Q: What surface does this minibinder cover on its target, a DUF4375 domain-containing protein from Weeksellaceae?

Target: MFRVFKKTKKIYEFTEKEVNFFREVIKLLPNRYHYLINQLNNDFLISFKPNDLNFKDWYSVQLNAKLEESYGNPNLGYFQLQNIFVFNKRSKKKEKIILSFLEGMFIGFFLEDIKFENYVLSQYDTSNLIEKHFKNDNEKEELLKIIRKVDKQKESQFDLEDTFKIELPEGDFYTIKNLGDGNYLAVDTQGVVYELLHDPYSVTKKADSINDL

Starting binder: MSEAERRRAFLESYLRSQAGLILKLQRYVRRKSWDEDIRDVARDYIRKDPRWKRIVARYAEYLRGSLDPEVYERALDDVVDVALAVIARLERGR

Co-folded model of the target and the binder:
């Protein structure tokens, strides 16, 4: 008897009690977060499972895709509410809770104990609550601060919109042009222009600024 | 640092700078069937998406074999692995 090996994690359907747990956790937070309560219902929250990319104590939430227009806001990006601590009867200590939101929708959480009745919500500490955003960093904004001004005649010669940071032993660089084959023109944090070649490896100054090219 | 490590570092640095692209992939893989392997879902999306296809092609050229099907498939697999690593880092709050 041969079977194709297939790895699956247990999927937990949200119970009303589990949905209410997250509603009550949000109620512990400042009023500016209470808009997040409306989505925490059994029509929108379908199931959860261990996160496929992170297993220990991280969980992914399955949402009802038909209701995403009701609760989604693309302007919110990805953020987490961190440093929520609630007493757990089993461990006898305040345990960390993290809530994850993608476009404002509840897509994941961190809990050390998924037996939700063990948490005593009256015994909590949110005094150090953090709202942590994971926006695309602003590598374009950082580049623009470094180069300050690009002559308009030169802007079409460079790929400033597609800039990204390269961290090398010689320093940090922001790309301004793709040279092909994994090679780049870039600026360092002082705006000095370098040619970055990887084979053979070299980091060579080409100009004092992008405007001198 | 080995050449393979440099190639991965360049790709990772690039993908970390592409939050719009990464968030769209994250949304897609999180909406897909619970029954499917997340890597297979991500791979299928990346293989078909015009922007991701350009990334895979540029990375395959970096590996000096962009027209060789075996090199292209290795580049695709590497892009998938790095993209999921960026999502994992994001989801851990890092």
């Amino acid at each position: 008897m041969f079977r194709v090996f297939k790895k699956t994690k247990k999927i937990y359907e949200f119970t009303e009690k589990e949905v209410n747990f997250f509603r009550e956790v949000i109620k512990l937070l400042p009023n500016r977060y209470h808009y997040l309560i409306n989505q925490l219902n059994n029509d929108f929250l379908i199931s959860f499972k261990p996160n496929d990319l992170n297993f220990k104590d991280w969980y992914s939430v399955q949402l009802n895709a038909k209701l995403e227009e009701s609760y989604g806001n693309p302007n919110l990006g990805y953020f987490q509410l961190q440093n929520i601590f609630v007493f757990n009867k089993r461990s006898k200590k305040k345990e960390k809770i993290i809530l994850s939101f993608l476009e404002g929708m509840f897509i994941g959480f961190f809990l050390e104990d998924i037996k939700f009745e063990n948490y005593v919500l009256s015994q909590y500490d949110t005094s150090n609550l953090i709202e942590k955003h994971f926006k695309n960093d602003n590598e374009k904004e950082e580049l623009l601060k470094i180069i300050r001004k690009v002559d308009k005649q030169k802007e079409s010669q460079f790929d400033l919109e597609d800039t990204f940071k390269i961290e090398l032993p010689e320093g940090d660089f922001y790309t301004i042009k793709n040279l092909g084959d994994g090679n780049y023109l870039a600026v360092d944090t002082q705006g000095v222009v370098y040619e970055l070649l990887h084979d053979p490896y070299s980091v060579t100054k080409k100009a004092d600024s992008i405007n001198d090219l | 640092m080995s050449e393979a490590e440099r190639r991965r570092a360049f790709l990772e640095s690039y993908l970390r700078s592409q939050a719009g692209l990464i968030l769209k992939l994250q949304r897609y893989v999180r909406r897909k069937s619970w029954d499917e392997d997340i890597r297979d879902v991500a791979r299928d999306y990346i293989r078909k998406d015009p922007r991701w296809k350009r990334i895979v092609a540029r990375y395959a050229e970096y590996l000096r074999g962009s027209l060789d099907p075996e090199v292209y498939e290795r580049a695709l697999d590497d892009v998938v692995d790095v993209a999921l690593a960026v999502i994992a880092r994001l989801e851990r709050g890092r």

A: It covers strands and loops, including the target's Leu53, Tyr78, Leu102 and Phe164, with acidic Glu68 and Glu103 alongside. Every structure and binding outcome here is computed, not measured.

Q: Round one is R92I, in binder helix 5, where arginine hydrogen-bonds to target Asn54. What outcome would you anticipate?

A: A predicted decline. Isoleucine lies against target Phe55 and Trp58, but apparently that does not repay the lost polar contact.

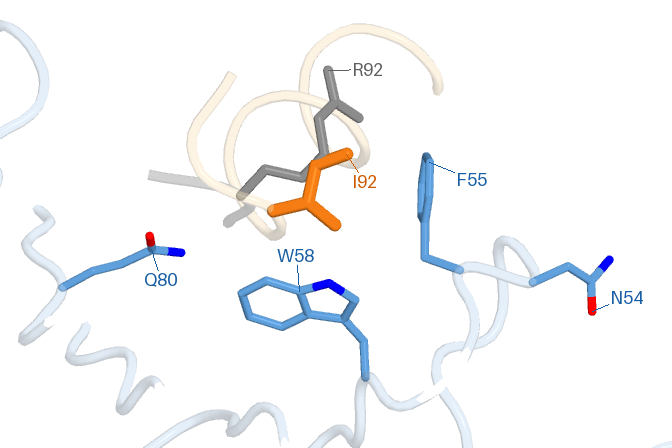
R92I beside target Asn54, Phe55 and Trp58, with old side chains gray, new ones orange and target residues blue. These views use one predicted model apiece and draw its polar contacts as dashes; the description keeps to bonds found in a majority of the models.

Q: Round two combines Y14F, Q26R, R31H and R94S. Binder Tyr14 touches target Phe164, Gln26 meets Tyr78 and Leu102, Arg31 pairs with Glu68, and Arg94 grazes Phe134. Should I expect binding to change?

A: Yes, the prediction is far worse, with no reliable placement of the binder. Charge beside hydrophobic residues or the lost salt bridge could contribute, but neither is isolated.

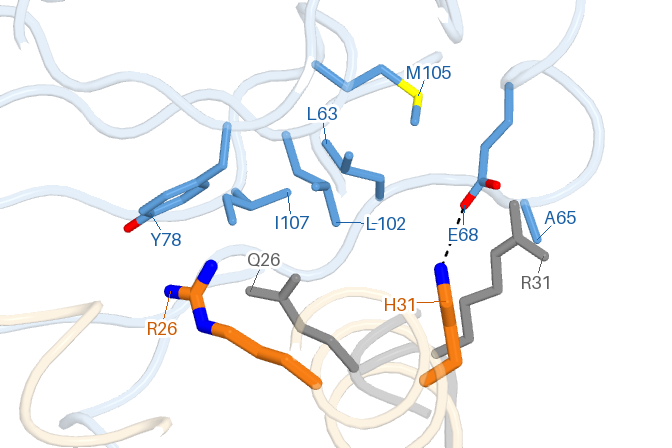
Q26R and R31H near target Glu68, Tyr78 and Leu102.

Q: Would L84K destabilise the complex? This helix 5 leucine only brushes target Leu53.

A: Yes, probably severely: no convincing complex emerges. Leucine may support the binder's own packing, which a charged lysine could disturb.

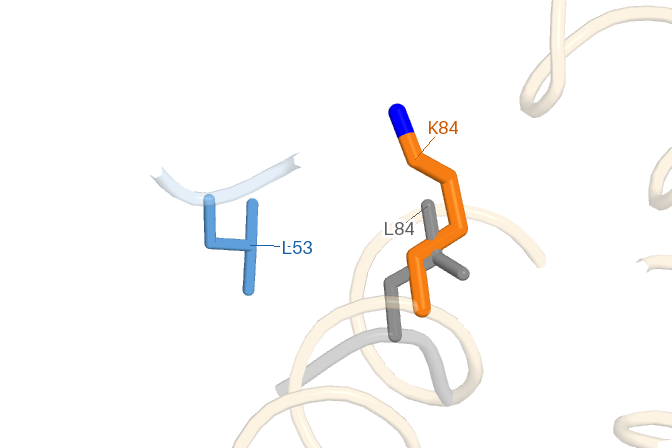
L84K beside target Leu53.

Q: Does L84F, at that same leucine, compromise binding relative to the current lead?

A: Yes, it is modelled as weaker. Phenylalanine rests on target Leu53, but contacts with Tyr201 and Phe164 disappear. Both substitutions suggest that leucine's size matters along with its hydrophobicity.

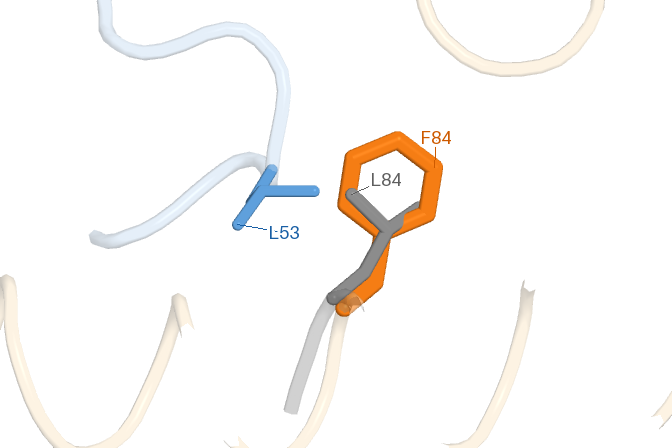
L84F beside target Leu53.

Q: Next come E3D, I38E, R64N and L90M. Binder Glu3 skims target His198, Ile38 meets Asp52 and Leu53, Arg64 pairs with Asp199, and Leu90 touches Tyr78 and Phe134. Does this variant bind more tightly?

A: No, far less tightly by prediction, and its position is uncertain. Glutamate near target Asp52 may be repelled, though any of these mutations could contribute.

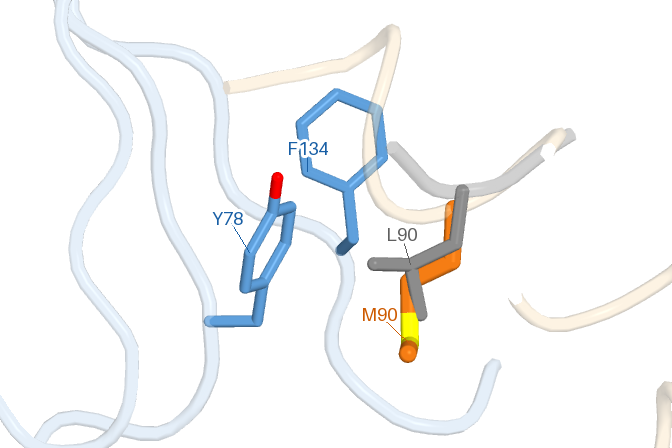
L90M overlaid on the earlier pose, with target Tyr78 and Phe134.

Q: Take E3D and L90I with W34G and E91L. Binder Trp34 nestles among target Ile11, Lys49 and residues 60–62, while Glu91 hydrogen-bonds to Asn51 and Gln80. Is binding raised, lowered or preserved?

A: Lowered sharply in the prediction, leaving no dependable arrangement. Removing tryptophan's broad ring is the obvious suspect, although it is not tested alone.

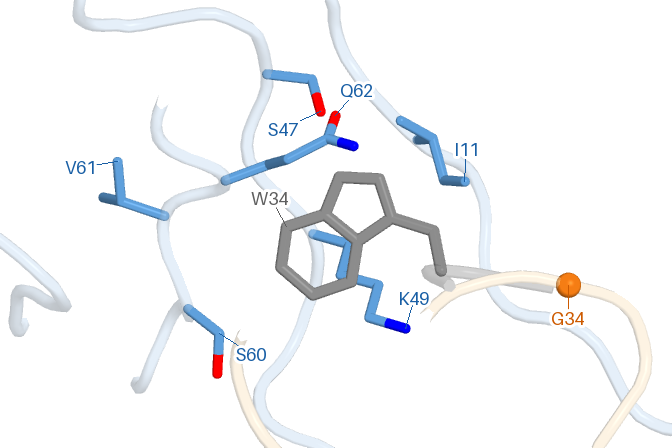
W34G overlaid on the earlier pose, with target Ile11, Lys49 and Gln62.

Q: Suppose E91L instead accompanies R6K, R30H and R58M. Binder Arg6 touches target Tyr201, Arg30 hydrogen-bonds to Asn51, and Arg58 grazes Asn178. What would you anticipate?

A: A predicted improvement, so all four enter the current lead. The binder shifts: His30 hydrogen-bonds to target Val61's backbone and touches Ile107, while Leu91 meets Tyr78 and keeps the backbone bond to Gln80. Binder Lys6 and Met58 make no lasting contact. Added nonpolar packing may help, but the credit belongs to the group.

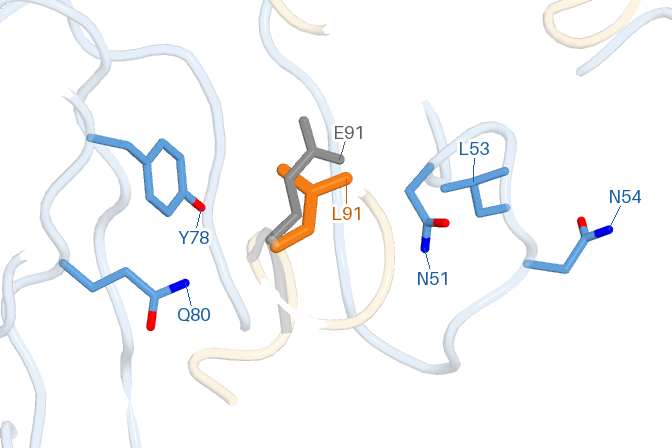
E91L near target Asn51, Tyr78 and Gln80.

Q: Should A19E, Q26M, I38V and Y59W leave binding intact? Binder Ala19 touches target Lys135 and Asn136, Gln26 now only skims Tyr78 and Leu102, Ile38 meets Asp52 and Leu53, and Tyr59 has no steady partner.

A: They are expected to strengthen it, and all are kept. The binder shifts again, with Met26 against target Tyr78 and Leu102, and Glu19 against Lys135. Binder Val38 retains its neighbours and Trp59 gains none. Methionine plausibly suits that hydrophobic patch, and glutamate the nearby positive charge, though their effects cannot be separated.

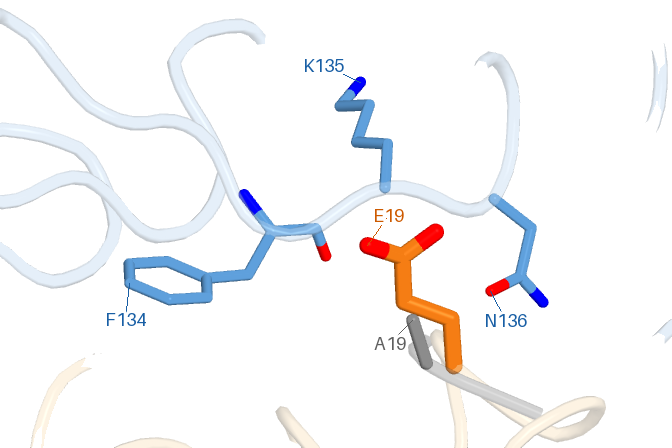
A19E near target Lys135 and Asn136, with the old binder overlaid on the new pose.

Q: Would R39V destabilise the complex? This helix 3 arginine has no persistent target contact.

A: No, the complex is likely stabilised, and Val39 joins the current lead. Valine has no steady partner either, so contacts do not explain the gain.

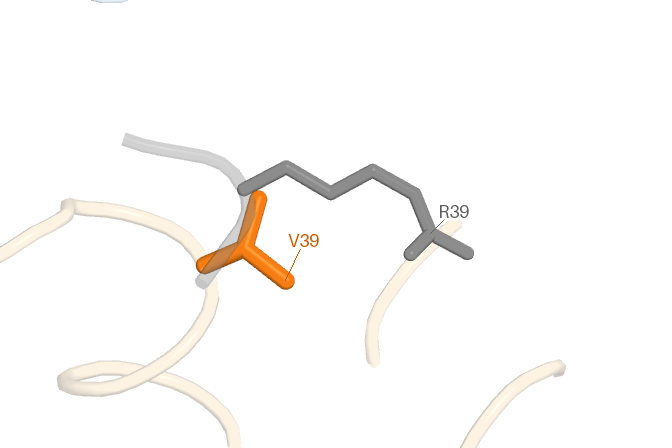
R39V, with no target residue close enough to draw.

Q: Does G93F compromise binding? This glycine in the binder's tail makes a backbone hydrogen bond to target Lys132.

A: Yes, heavily, according to the prediction. Phenylalanine reaches target Gln82, Lys96 and Ile98, but the Lys132 bond goes, as does binder Leu90's backbone bond to Tyr78. The tail may need glycine's flexibility.

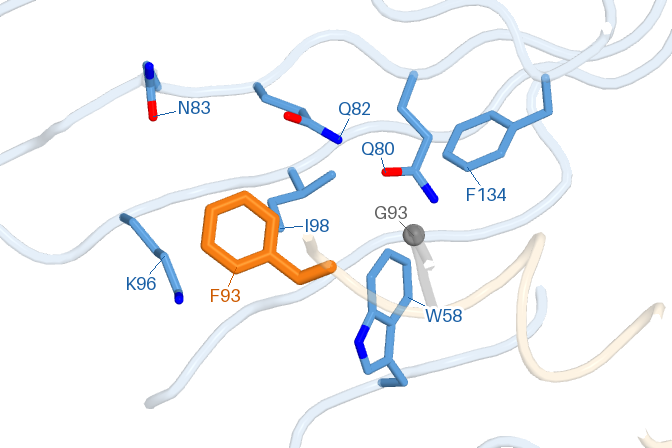
G93F near target Gln82, Lys96 and Ile98.

Q: Now G93N comes with R7D, L23V and R27K. Binder Arg7 skims target His198 and Asp199, Leu23 touches Gly77, and Arg27 forms salt bridges with Glu68 and Glu103. Is binding tighter?

A: No, it is computed to be much weaker. Binder Lys27 bridges only to Glu103, Val23 makes glancing contacts, and Asp7 has no stable partner. Asn93 bonds to target Gln82, losing the backbone bond to Lys132. Arginine may span two acids better, and glycine's loss may again matter.

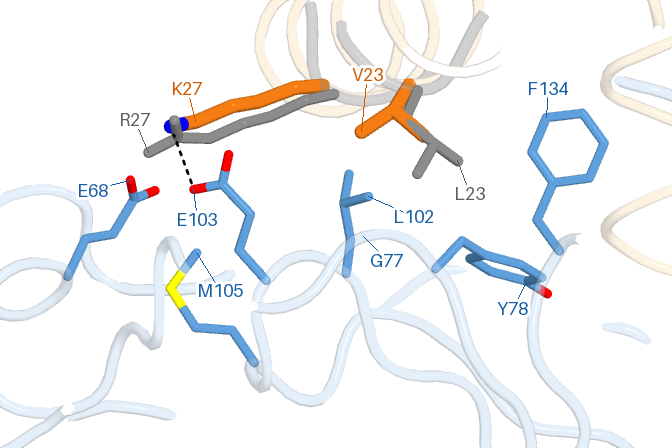
R27K and L23V near target Glu68, Gly77 and Glu103.

Q: Consider L23M and R27P at those positions, plus K6Q and S17A. Binder Lys6 now touches target Tyr201, and Ser17 meets Phe164. Is binding raised, lowered or preserved?

A: Predicted binding drops steeply, and the binder cannot be placed with confidence. Proline forfeits both salt bridges and may distort helix 2, though the other mutations could share responsibility.

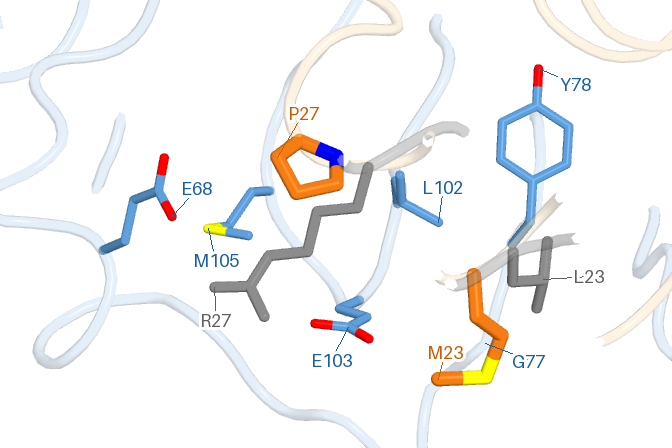
R27P and L23M overlaid on the earlier pose, with target Glu68, Gly77 and Glu103.

Q: What would you anticipate from E3S, R7A, D35E and Y62R? Of these binder residues, only Arg7 even grazes the target, at His198 and Asp199.

A: Essentially no predicted change, so the current lead stays. None of the replacements holds a target contact, which probably explains the tolerance.

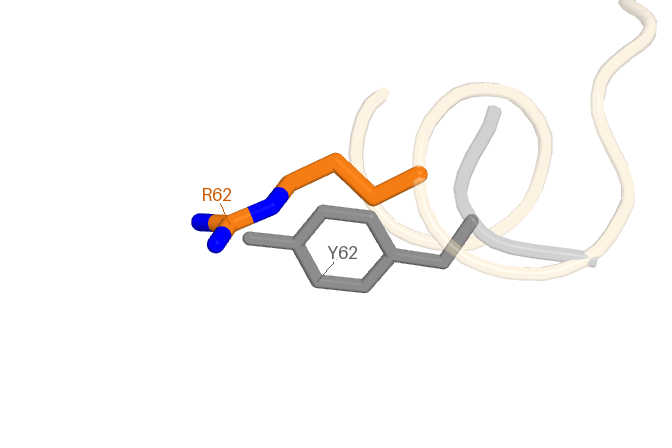
Y62R, with the old binder overlaid on the new pose and no target residue close enough to draw.

Q: Should E3D, E19A, M26S and S33R change binding? Binder Glu3 has no steady partner, Glu19 meets target Lys135 and Asn136, Met26 covers Tyr78 and Leu102, and Ser33 hydrogen-bonds to Lys49 and Asp52.

A: Yes, much for the worse in the model, with no trustworthy binding position. Serine at 26 may leave the hydrophobic patch uncovered and arginine at 33 may crowd its neighbours, but neither is isolated.

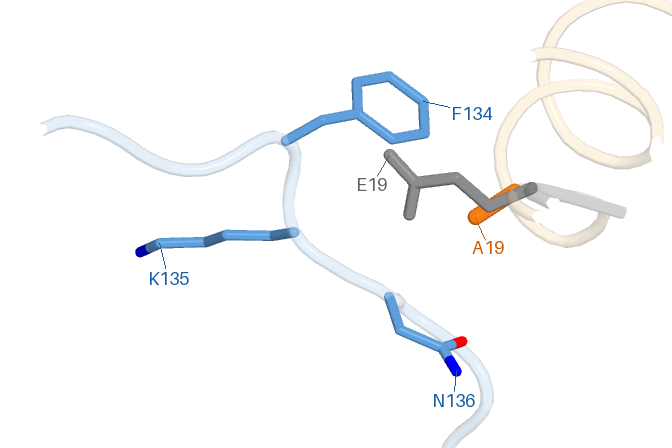
E19A near target Phe134, Lys135 and Asn136.

Q: Would R94K destabilise the complex? The binder's terminal arginine just brushes target Phe134.

A: No, stability likely stays about the same, and the current lead stands. Lysine keeps the charge and only skims target Lys132 and Phe134, suggesting a peripheral role.

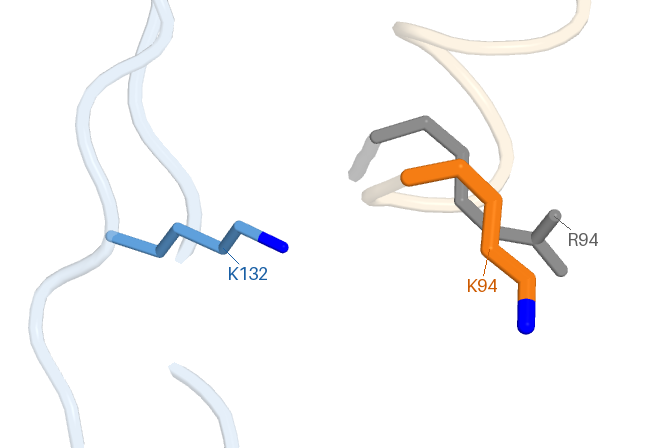
R94K beside target Lys132.

Q: Which design comes out best?

A: The one from round nine, carrying R6K, A19E, Q26M, R30H, I38V, R39V, R58M, Y59W and E91L. It is predicted to bind far better than the start, with a confidently modelled interface.

Final binder: MSEAEKRRAFLESYLRSQEGLILKLMRYVHRKSWDEDVVDVARDYIRKDPRWKRIVAMWAEYLRGSLDPEVYERALDDVVDVALAVIARLLRGR

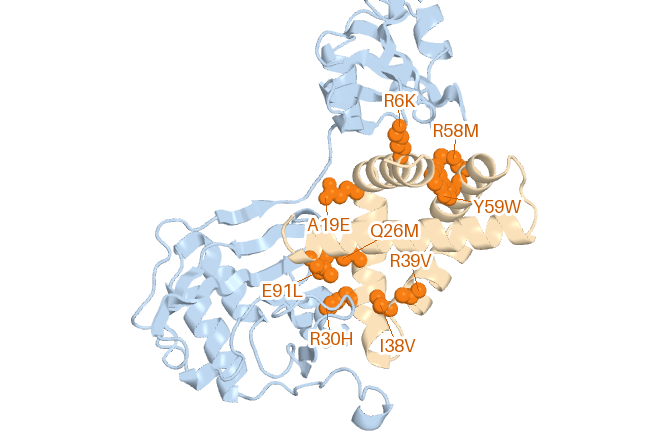
The final complex, with the target pale blue, the binder pale orange and changed side chains as orange spheres.

Q: What does this target want from a binder?

A: The predictions favor an interface built around helix 2: a large aromatic at 34 against the target's strands, hydrophobic methionine at 26 over Tyr78 and Leu102, arginine at 27 for Glu68 and Glu103, and histidine at 30 by Val61 and Ile107. That evidence comes from contacts and grouped mutations, as does the case for binder leucines 90 and 91, whose backbones bond to target Tyr78 and Gln80.

Single mutations favor binder Leu84, Val39, Arg92 and Gly93. The predictions argue against charge or extra bulk at 84, a bulky residue at 93 and, less directly, proline in helix 2 or stripping away Trp34's ring.